User: How can a minibinder cover greasy, exposed helices while also satisfying the polar and charged groups beside them? That is the problem at this site on an FCP1 homology domain-containing protein from Candidatus Roizmanbacteria.

Target: MSLKTKKRVNVNKILRVGFDLDGVLLYNPARIARPIIVFFKKKFLPKEEKKFHLPKNKLQKFIWWLLHKSSFKSAAGIQEIYRLVKENKIEAYIVSARYESLKKDFENWINKIEARKYFTGIYYNNNNEQPHLFKEQVIKKLNIDIFVEDNWDIVNHLSKNTKAKIYWIYNLLDRNIKFKNRFPNLVKAVKKLI

Starting binder: SSDDELEALLELLTIEITTRLDEIYQNADDEDDPEANAEIAKLLSILIKSIASFGAKKPPSIRSNYDRAVEKLEKLKAQFN

A model of the two together, with the target as the first chain:
């Protein structure tokens, strides 16, 4: 039974589609800068963040803020998601693994993009769980059919540990990794849903 | 300026260049674009030279991290020749 056949016919089953926020629904340039910076810094693991990455002056505080600031704008393709929801072609969910410290910024974005009007459910990592485990739990709980994600390590984990079809939005640094359902941007991923 | 300030400037340069690279790459999703590829290669060259120059000033125990970053970025740049 192929997705092709069901896309052209209005069927009884509505696809349940989950979306990450950062790097998927929102543009997040830090997804490319962080891996590069990590390579040339002396200690870049989470423990080193506590010791070497604490800002010492205005410039370092500004860089710290830039690297941890959330996304800057909504991604192209979000309007097509809204159209598919209005046409009852999909049920859409937001699943964000952002830590508790960024929850206010998350709520601001949810309001700005009017997500409660279109998304059936919005899930946030309130307990600061590991992102891949939090997303796995929510995908399984909601019986998500398709999950759209940009972080390769999370994509790799979810594809091995859930029944959901994982759509990967790759970037300049990781585009050579082989994966069946991979896309350069949200627009292309959303087009594949239909 | 101090080594900390120079490192911060390298981080700012990295953020600026990678943001511009990502923008060019996202807009070139239709086909390979020789003009876009040339701009990407140019930006990568600037970043590579900056990282290599900063790394050359580091003790041997730290320098290898910079050399590895340069090596990976050179391989990436080669994809846009």

Model: It has to match both shape and chemistry, and each trial tests that match against the current lead. All structures and binding effects here come from computer modelling, not measurement.

User: What happens with leucine in place of both Ile51 and Asn65 in the binder?

Model: The pair is predicted to weaken binding greatly. The original residues, on helices 2 and 3, both touch target Phe40. The variant cannot be placed reliably, so its contacts are unknown.

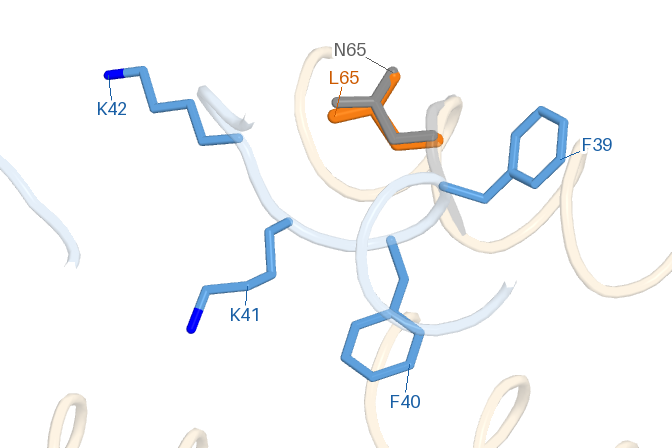
Leucine (orange) in place of Asn65 (gray), overlaid on the lead's pose, with target Phe40 and Lys42 (blue). In every panel, a dashed line is a polar contact in that particular model; the text goes by what most predictions agree on, which may be fewer bonds.

User: Tryptophan in place of Asp22, with leucine in place of Tyr66?

Model: Predicted binding weakens sharply. Asp22, on helix 1, hydrogen-bonds to target Tyr27 and forms a salt bridge with Arg31, while binder Tyr66 bonds to the target's Phe40 backbone. No dependable pose emerges, but tryptophan lacks the charge and leucine the hydroxyl.

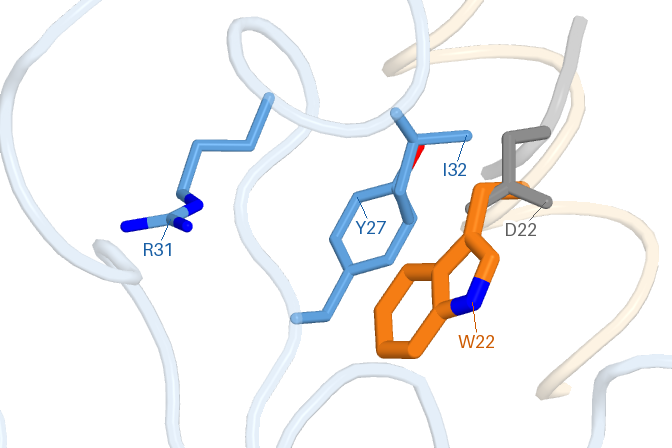
Tryptophan in place of Asp22, beside target Tyr27 and Arg31.

User: Aspartate in place of Thr14, and valine in place of Asp29?

Model: Binding is predicted to be much weaker. Thr14 lies against target Ile36 and Ile37, while the binder's loop residue Asp29 grazes target Lys188. Burying a charge among isoleucines may be costly, though the new arrangement is uncertain.

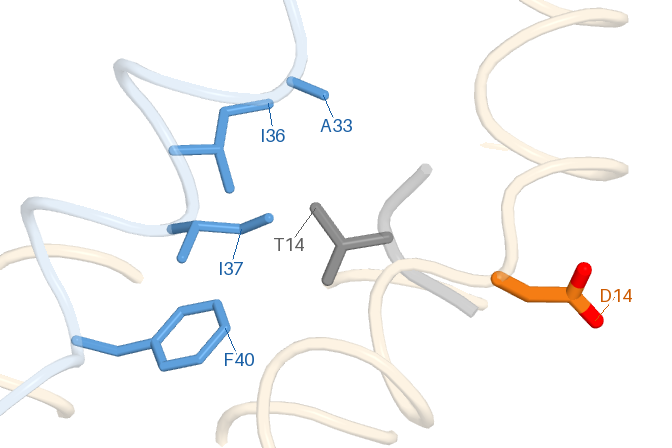
Aspartate in place of Thr14, overlaid on the lead's pose near target Ile36 and Ile37.

User: What about tyrosine in place of Leu10 and isoleucine in place of Thr18?

Model: These swaps are predicted to weaken binding severely. Leu10 meets target Phe40, and Thr18 meets target Ile32 and Ala33. Larger side chains might crowd this face of helix 1, but there is no trustworthy pose to check.

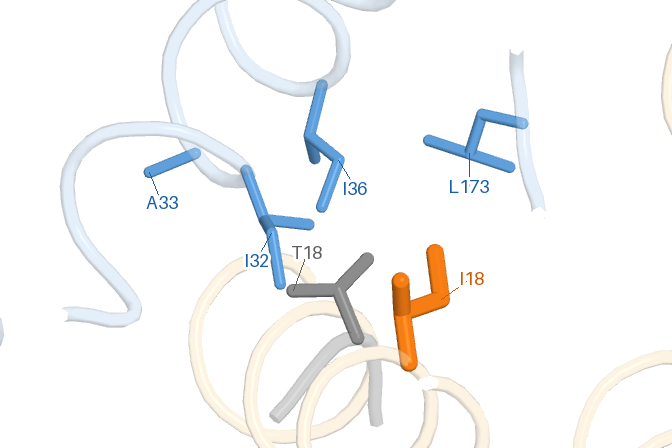
Isoleucine in place of Thr18, near target Ile32 and Ala33.

User: Tryptophan in place of Leu10, with isoleucine in place of Leu12?

Model: This is predicted to weaken binding. In the lead, Leu10 rests on target Phe40, and Leu12 on target Phe62 and Ile63. The new contacts are unresolved, but staying hydrophobic seems insufficient.

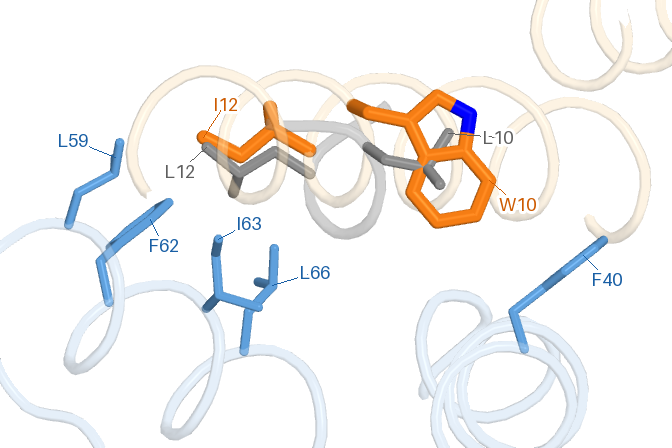
Tryptophan and isoleucine in place of Leu10 and Leu12, with target Phe40, Phe62 and Ile63.

User: Tryptophan in place of both Thr14 and Ile51?

Model: Modelled binding weakens greatly. The originals fit against target Ile36, Ile37 and Phe40. Bulky rings may not fit there, although the variant's position is unclear.

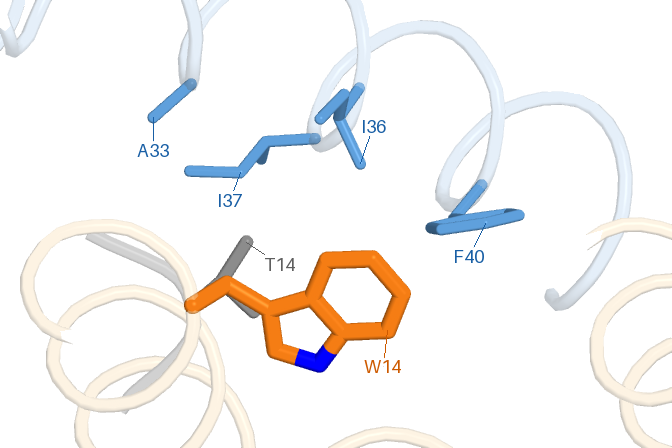
Tryptophan in place of Thr14, near target Ile36, Ile37 and Phe40.

User: Tyrosine in place of Glu7, plus tryptophan in place of Leu73?

Model: Much weaker binding is predicted. Glu7 lies along target Lys41, and Leu73, on helix 3, touches target Ile36. Without a credible pose, the contacts cannot explain the loss.

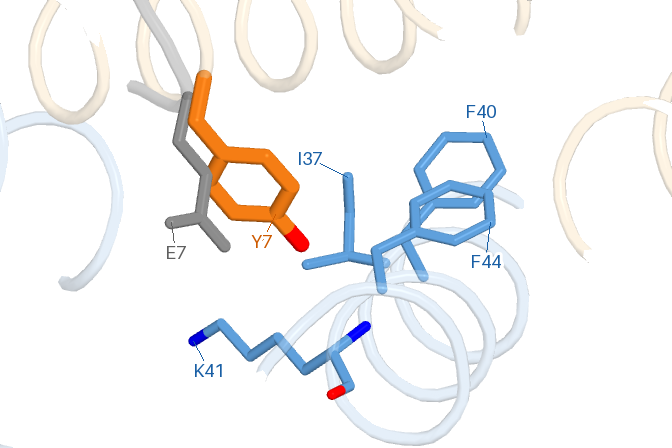
Tyrosine in place of Glu7, beside target Phe40 and Lys41.

User: Methionine in place of Gln26, and threonine in place of Ala69?

Model: Together they are predicted to strengthen binding, and both enter the current lead. Gln26 hydrogen-bonds to the target's Pro184 backbone; methionine instead nestles against target Tyr27 and Asn185, with a backbone hydrogen bond to the latter. Ala69 skims target Phe39, whereas threonine reaches Phe40. Either swap could supply the gain, which comes despite binder Leu73 easing off target Ile36.

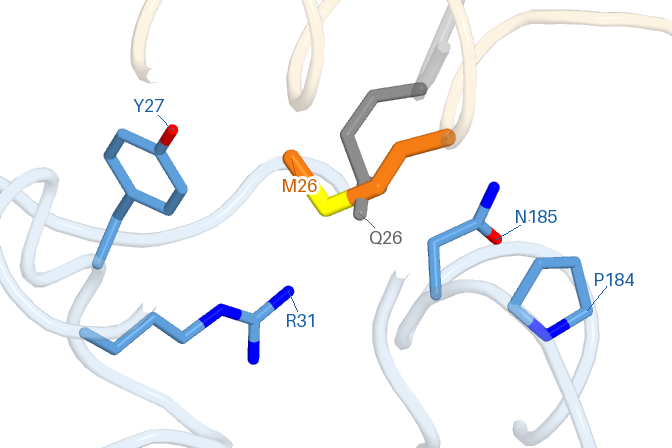
Methionine in place of Gln26, with target Tyr27, Pro184 and Asn185.

User: Isoleucine in place of Thr69, with leucine in place of Gln79?

Model: The prediction is weaker binding. Binder position 69 shifts from target Phe40 to Phe39, and leucine gives up Gln79's hydrogen bond to target Arg175. Binder Ile51 and Asn65 also leave Phe40, which may contribute.

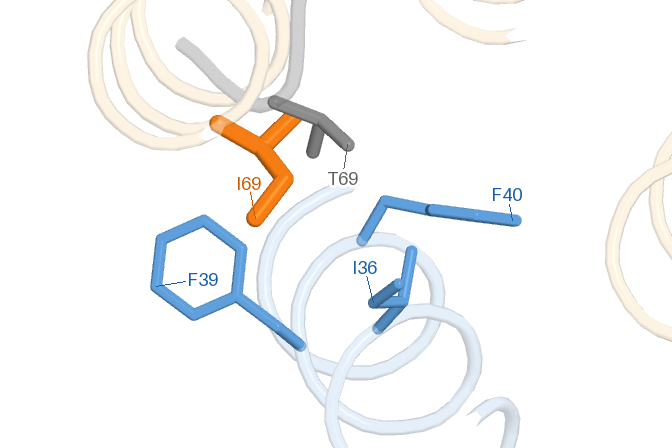
Isoleucine in place of Thr69, near target Phe39 and Phe40.

User: Aspartate in place of Glu11, and serine in place of Thr69?

Model: They are predicted to weaken binding. Aspartate keeps the salt bridge to target Lys41 but no longer lies along it, and serine touches target Phe39 rather than Phe40. The smaller side chains probably cover less surface.

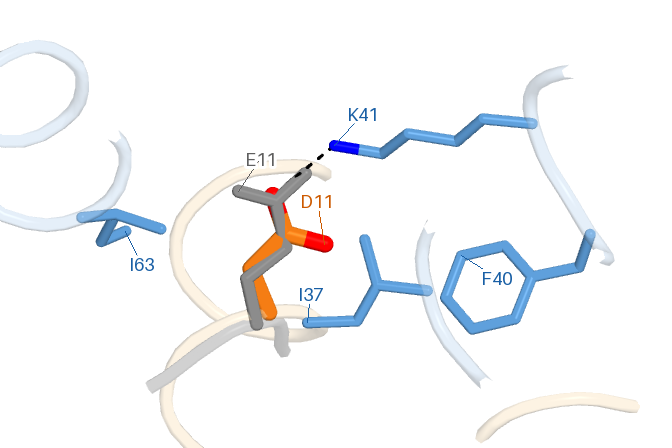
Aspartate in place of Glu11, with target Ile37, Lys41 and Ile63.

User: How about aspartate in place of Tyr25 and phenylalanine in place of Leu73?

Model: Predicted binding falls steeply. Tyr25 contacts target Tyr170, Leu172 and Arg175, while binder Leu73 only brushes target Ile36. The variant has no reliable placement, but aspartate is unlikely to replace the ring's broad surface.

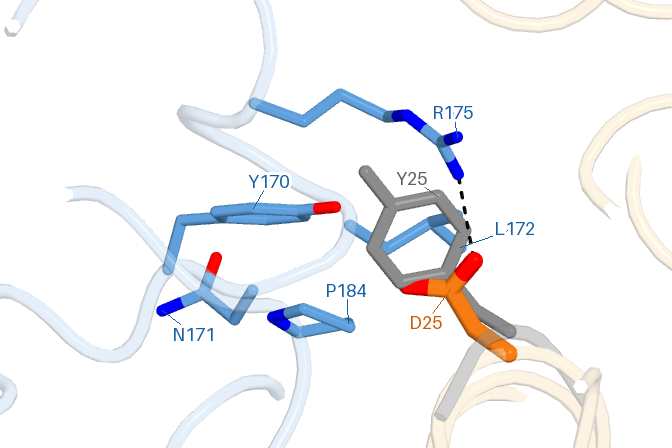
Aspartate in place of Tyr25, near target Tyr170, Leu172 and Arg175.

User: Serine in place of Leu73, with aspartate in place of Phe80?

Model: This pair is predicted to weaken binding greatly. Phe80 covers target Leu172 and Arg175, and binder Leu73 sits near target Ile36. Stripping nonpolar surface from helix 3 is a plausible cause, though the resulting geometry is unknown.

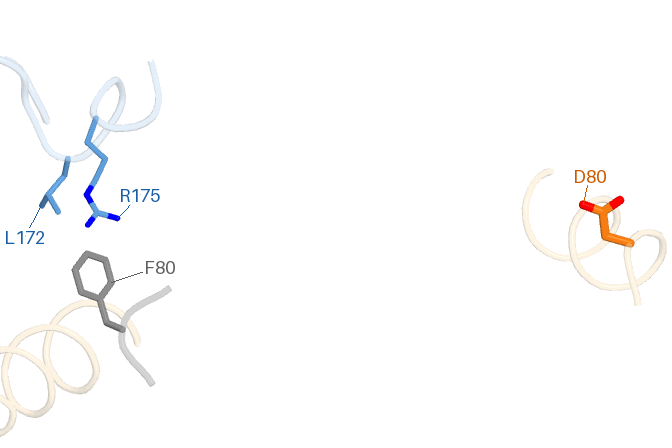
Aspartate in place of Phe80, overlaid on the lead's pose beside target Leu172 and Arg175.

User: Phenylalanine in place of Ile15, and arginine in place of Tyr66?

Model: Binding is expected to weaken sharply. Phenylalanine keeps Ile15's contacts with target Ala33, Leu66 and Leu67 and adds Pro29, Ala30 and Phe72. Arginine, however, loses tyrosine's hold on target Phe40, and binder Asn65 and Thr69 come off that ring too. Losses on helix 3 may outweigh the additions.

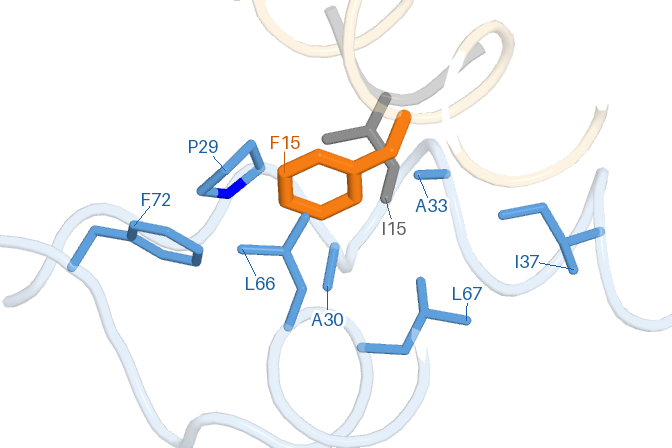
Phenylalanine in place of Ile15, among target Ala33, Leu66, Leu67 and Phe72.

User: Serine in place of Thr18, plus leucine in place of Arg68?

Model: Predicted binding strengthens, and both swaps carry forward. Serine retains the contacts with target Ile32 and Ala33, and leucine the one with Phe39. With partners unchanged, the contacts offer no clear explanation.

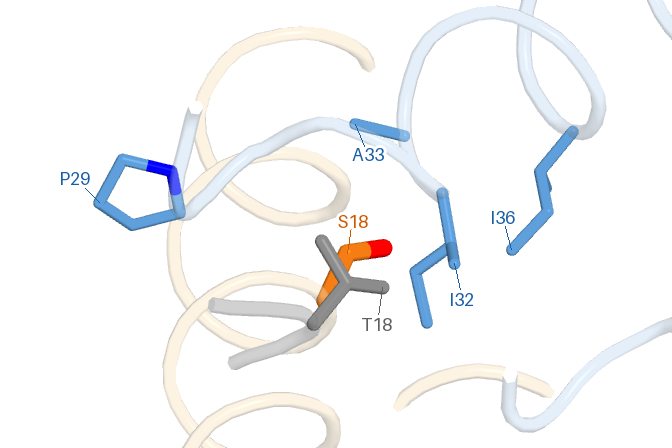
Serine in place of Thr18, beside target Ile32 and Ala33.

User: Lysine in place of Leu10, with alanine in place of Tyr66?

Model: They are predicted to weaken binding severely. Both originals press against target Phe40; lysine finds no stable partner, and alanine hardly reaches the ring. Binder Thr69 loses it as well, suggesting that uncovering Phe40 is costly.

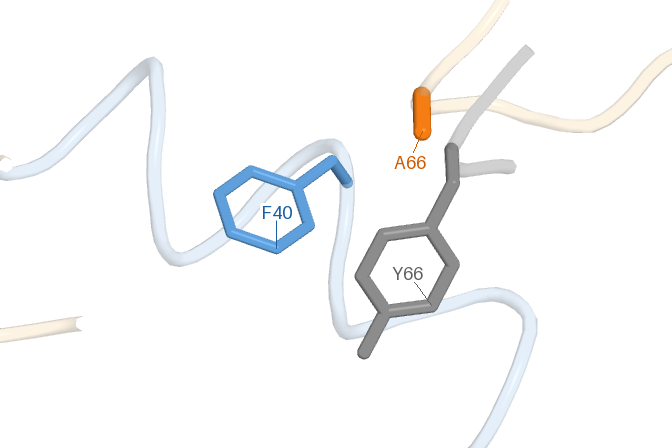
Alanine in place of Tyr66, with target Phe40.

User: Valine in place of Ala8, and glutamate in place of Lys72?

Model: Computed binding is far weaker. Ala8 abuts target Leu59, and Lys72 lies on target Phe39. Added bulk or reversed charge could be responsible, but the model settles on no convincing pose.

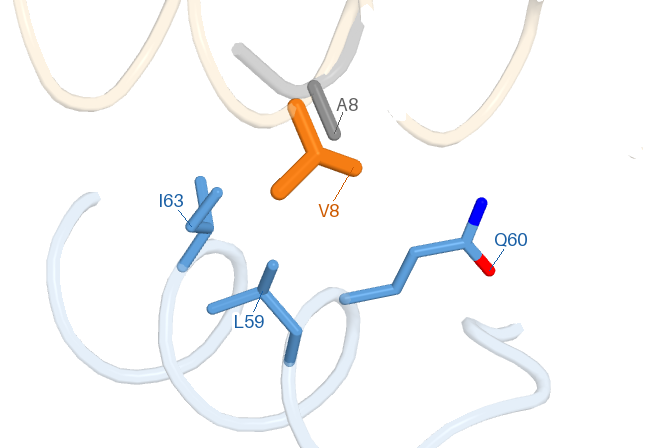
Valine in place of Ala8, near target Leu59 and Ile63.

User: Isoleucine in place of Leu21, with alanine in place of Leu68?

Model: These are predicted to strengthen binding, and both join the current lead. Isoleucine touches target Leu172 less than leucine does, while alanine still meets Phe39. The benefit may be indirect: binder Glu23 gains contact with target Pro29, and the binder's Asp29 and Asp30 gain hydrogen bonds to target Asn185 and Tyr170, respectively.

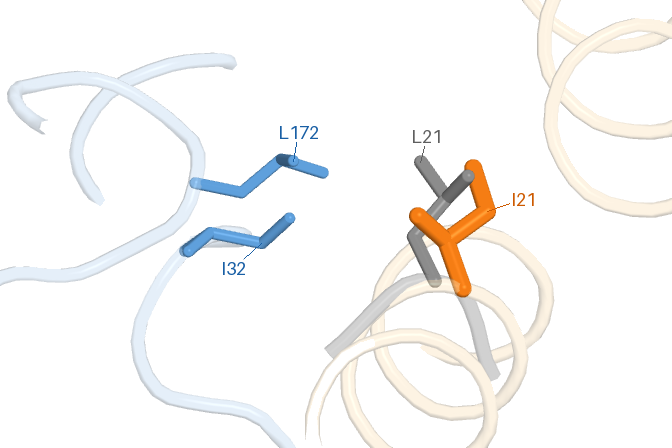
Isoleucine in place of Leu21, near target Ile32 and Leu172.

User: Which design ranks highest overall?

Model: That one, with far stronger predicted binding than the start. It carries Ser18, Ile21, Met26, Ala68 and Thr69.

Its sequence: SSDDELEALLELLTIEISTRIDEIYMNADDEDDPEANAEIAKLLSILIKSIASFGAKKPPSIRSNYDATVEKLEKLKAQFN

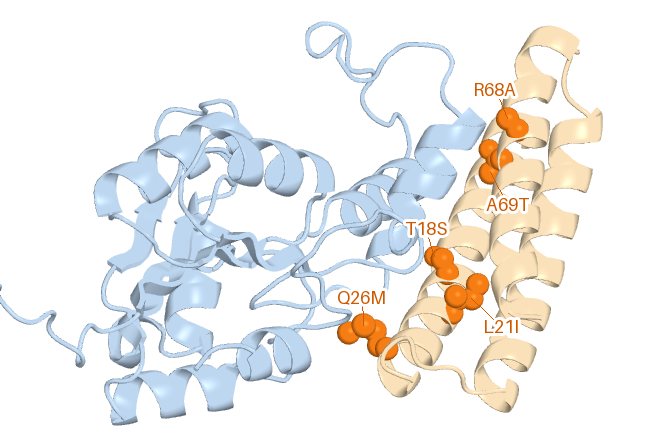
The final complex, with the target pale blue, the binder pale orange and changed side chains as orange spheres.

User: So what does this target want from a binder?

Model: The predictions favor surrounding target Phe40 with binder Leu10, Ile51, Asn65, Tyr66 and Thr69, mixing nonpolar surface with groups that can hydrogen-bond to the target's backbone. Along helix 1, they favor small residues at 8, 14 and 18 and aliphatic ones at 12 and 15, with acidic Glu11 and Asp22 pairing with target Lys41 and Arg31.

At the target's loops, they favor binder aromatics at 25 and 80 against target Leu172 and Arg175, methionine at 26 against target Tyr27, and polar partners at binder positions 29, 30 and 79.

They disfavor uncovering Phe40, putting charges on nonpolar contacts, and adding large rings where smaller side chains already fit. Because the swaps all come in pairs, each single-position preference remains an inference.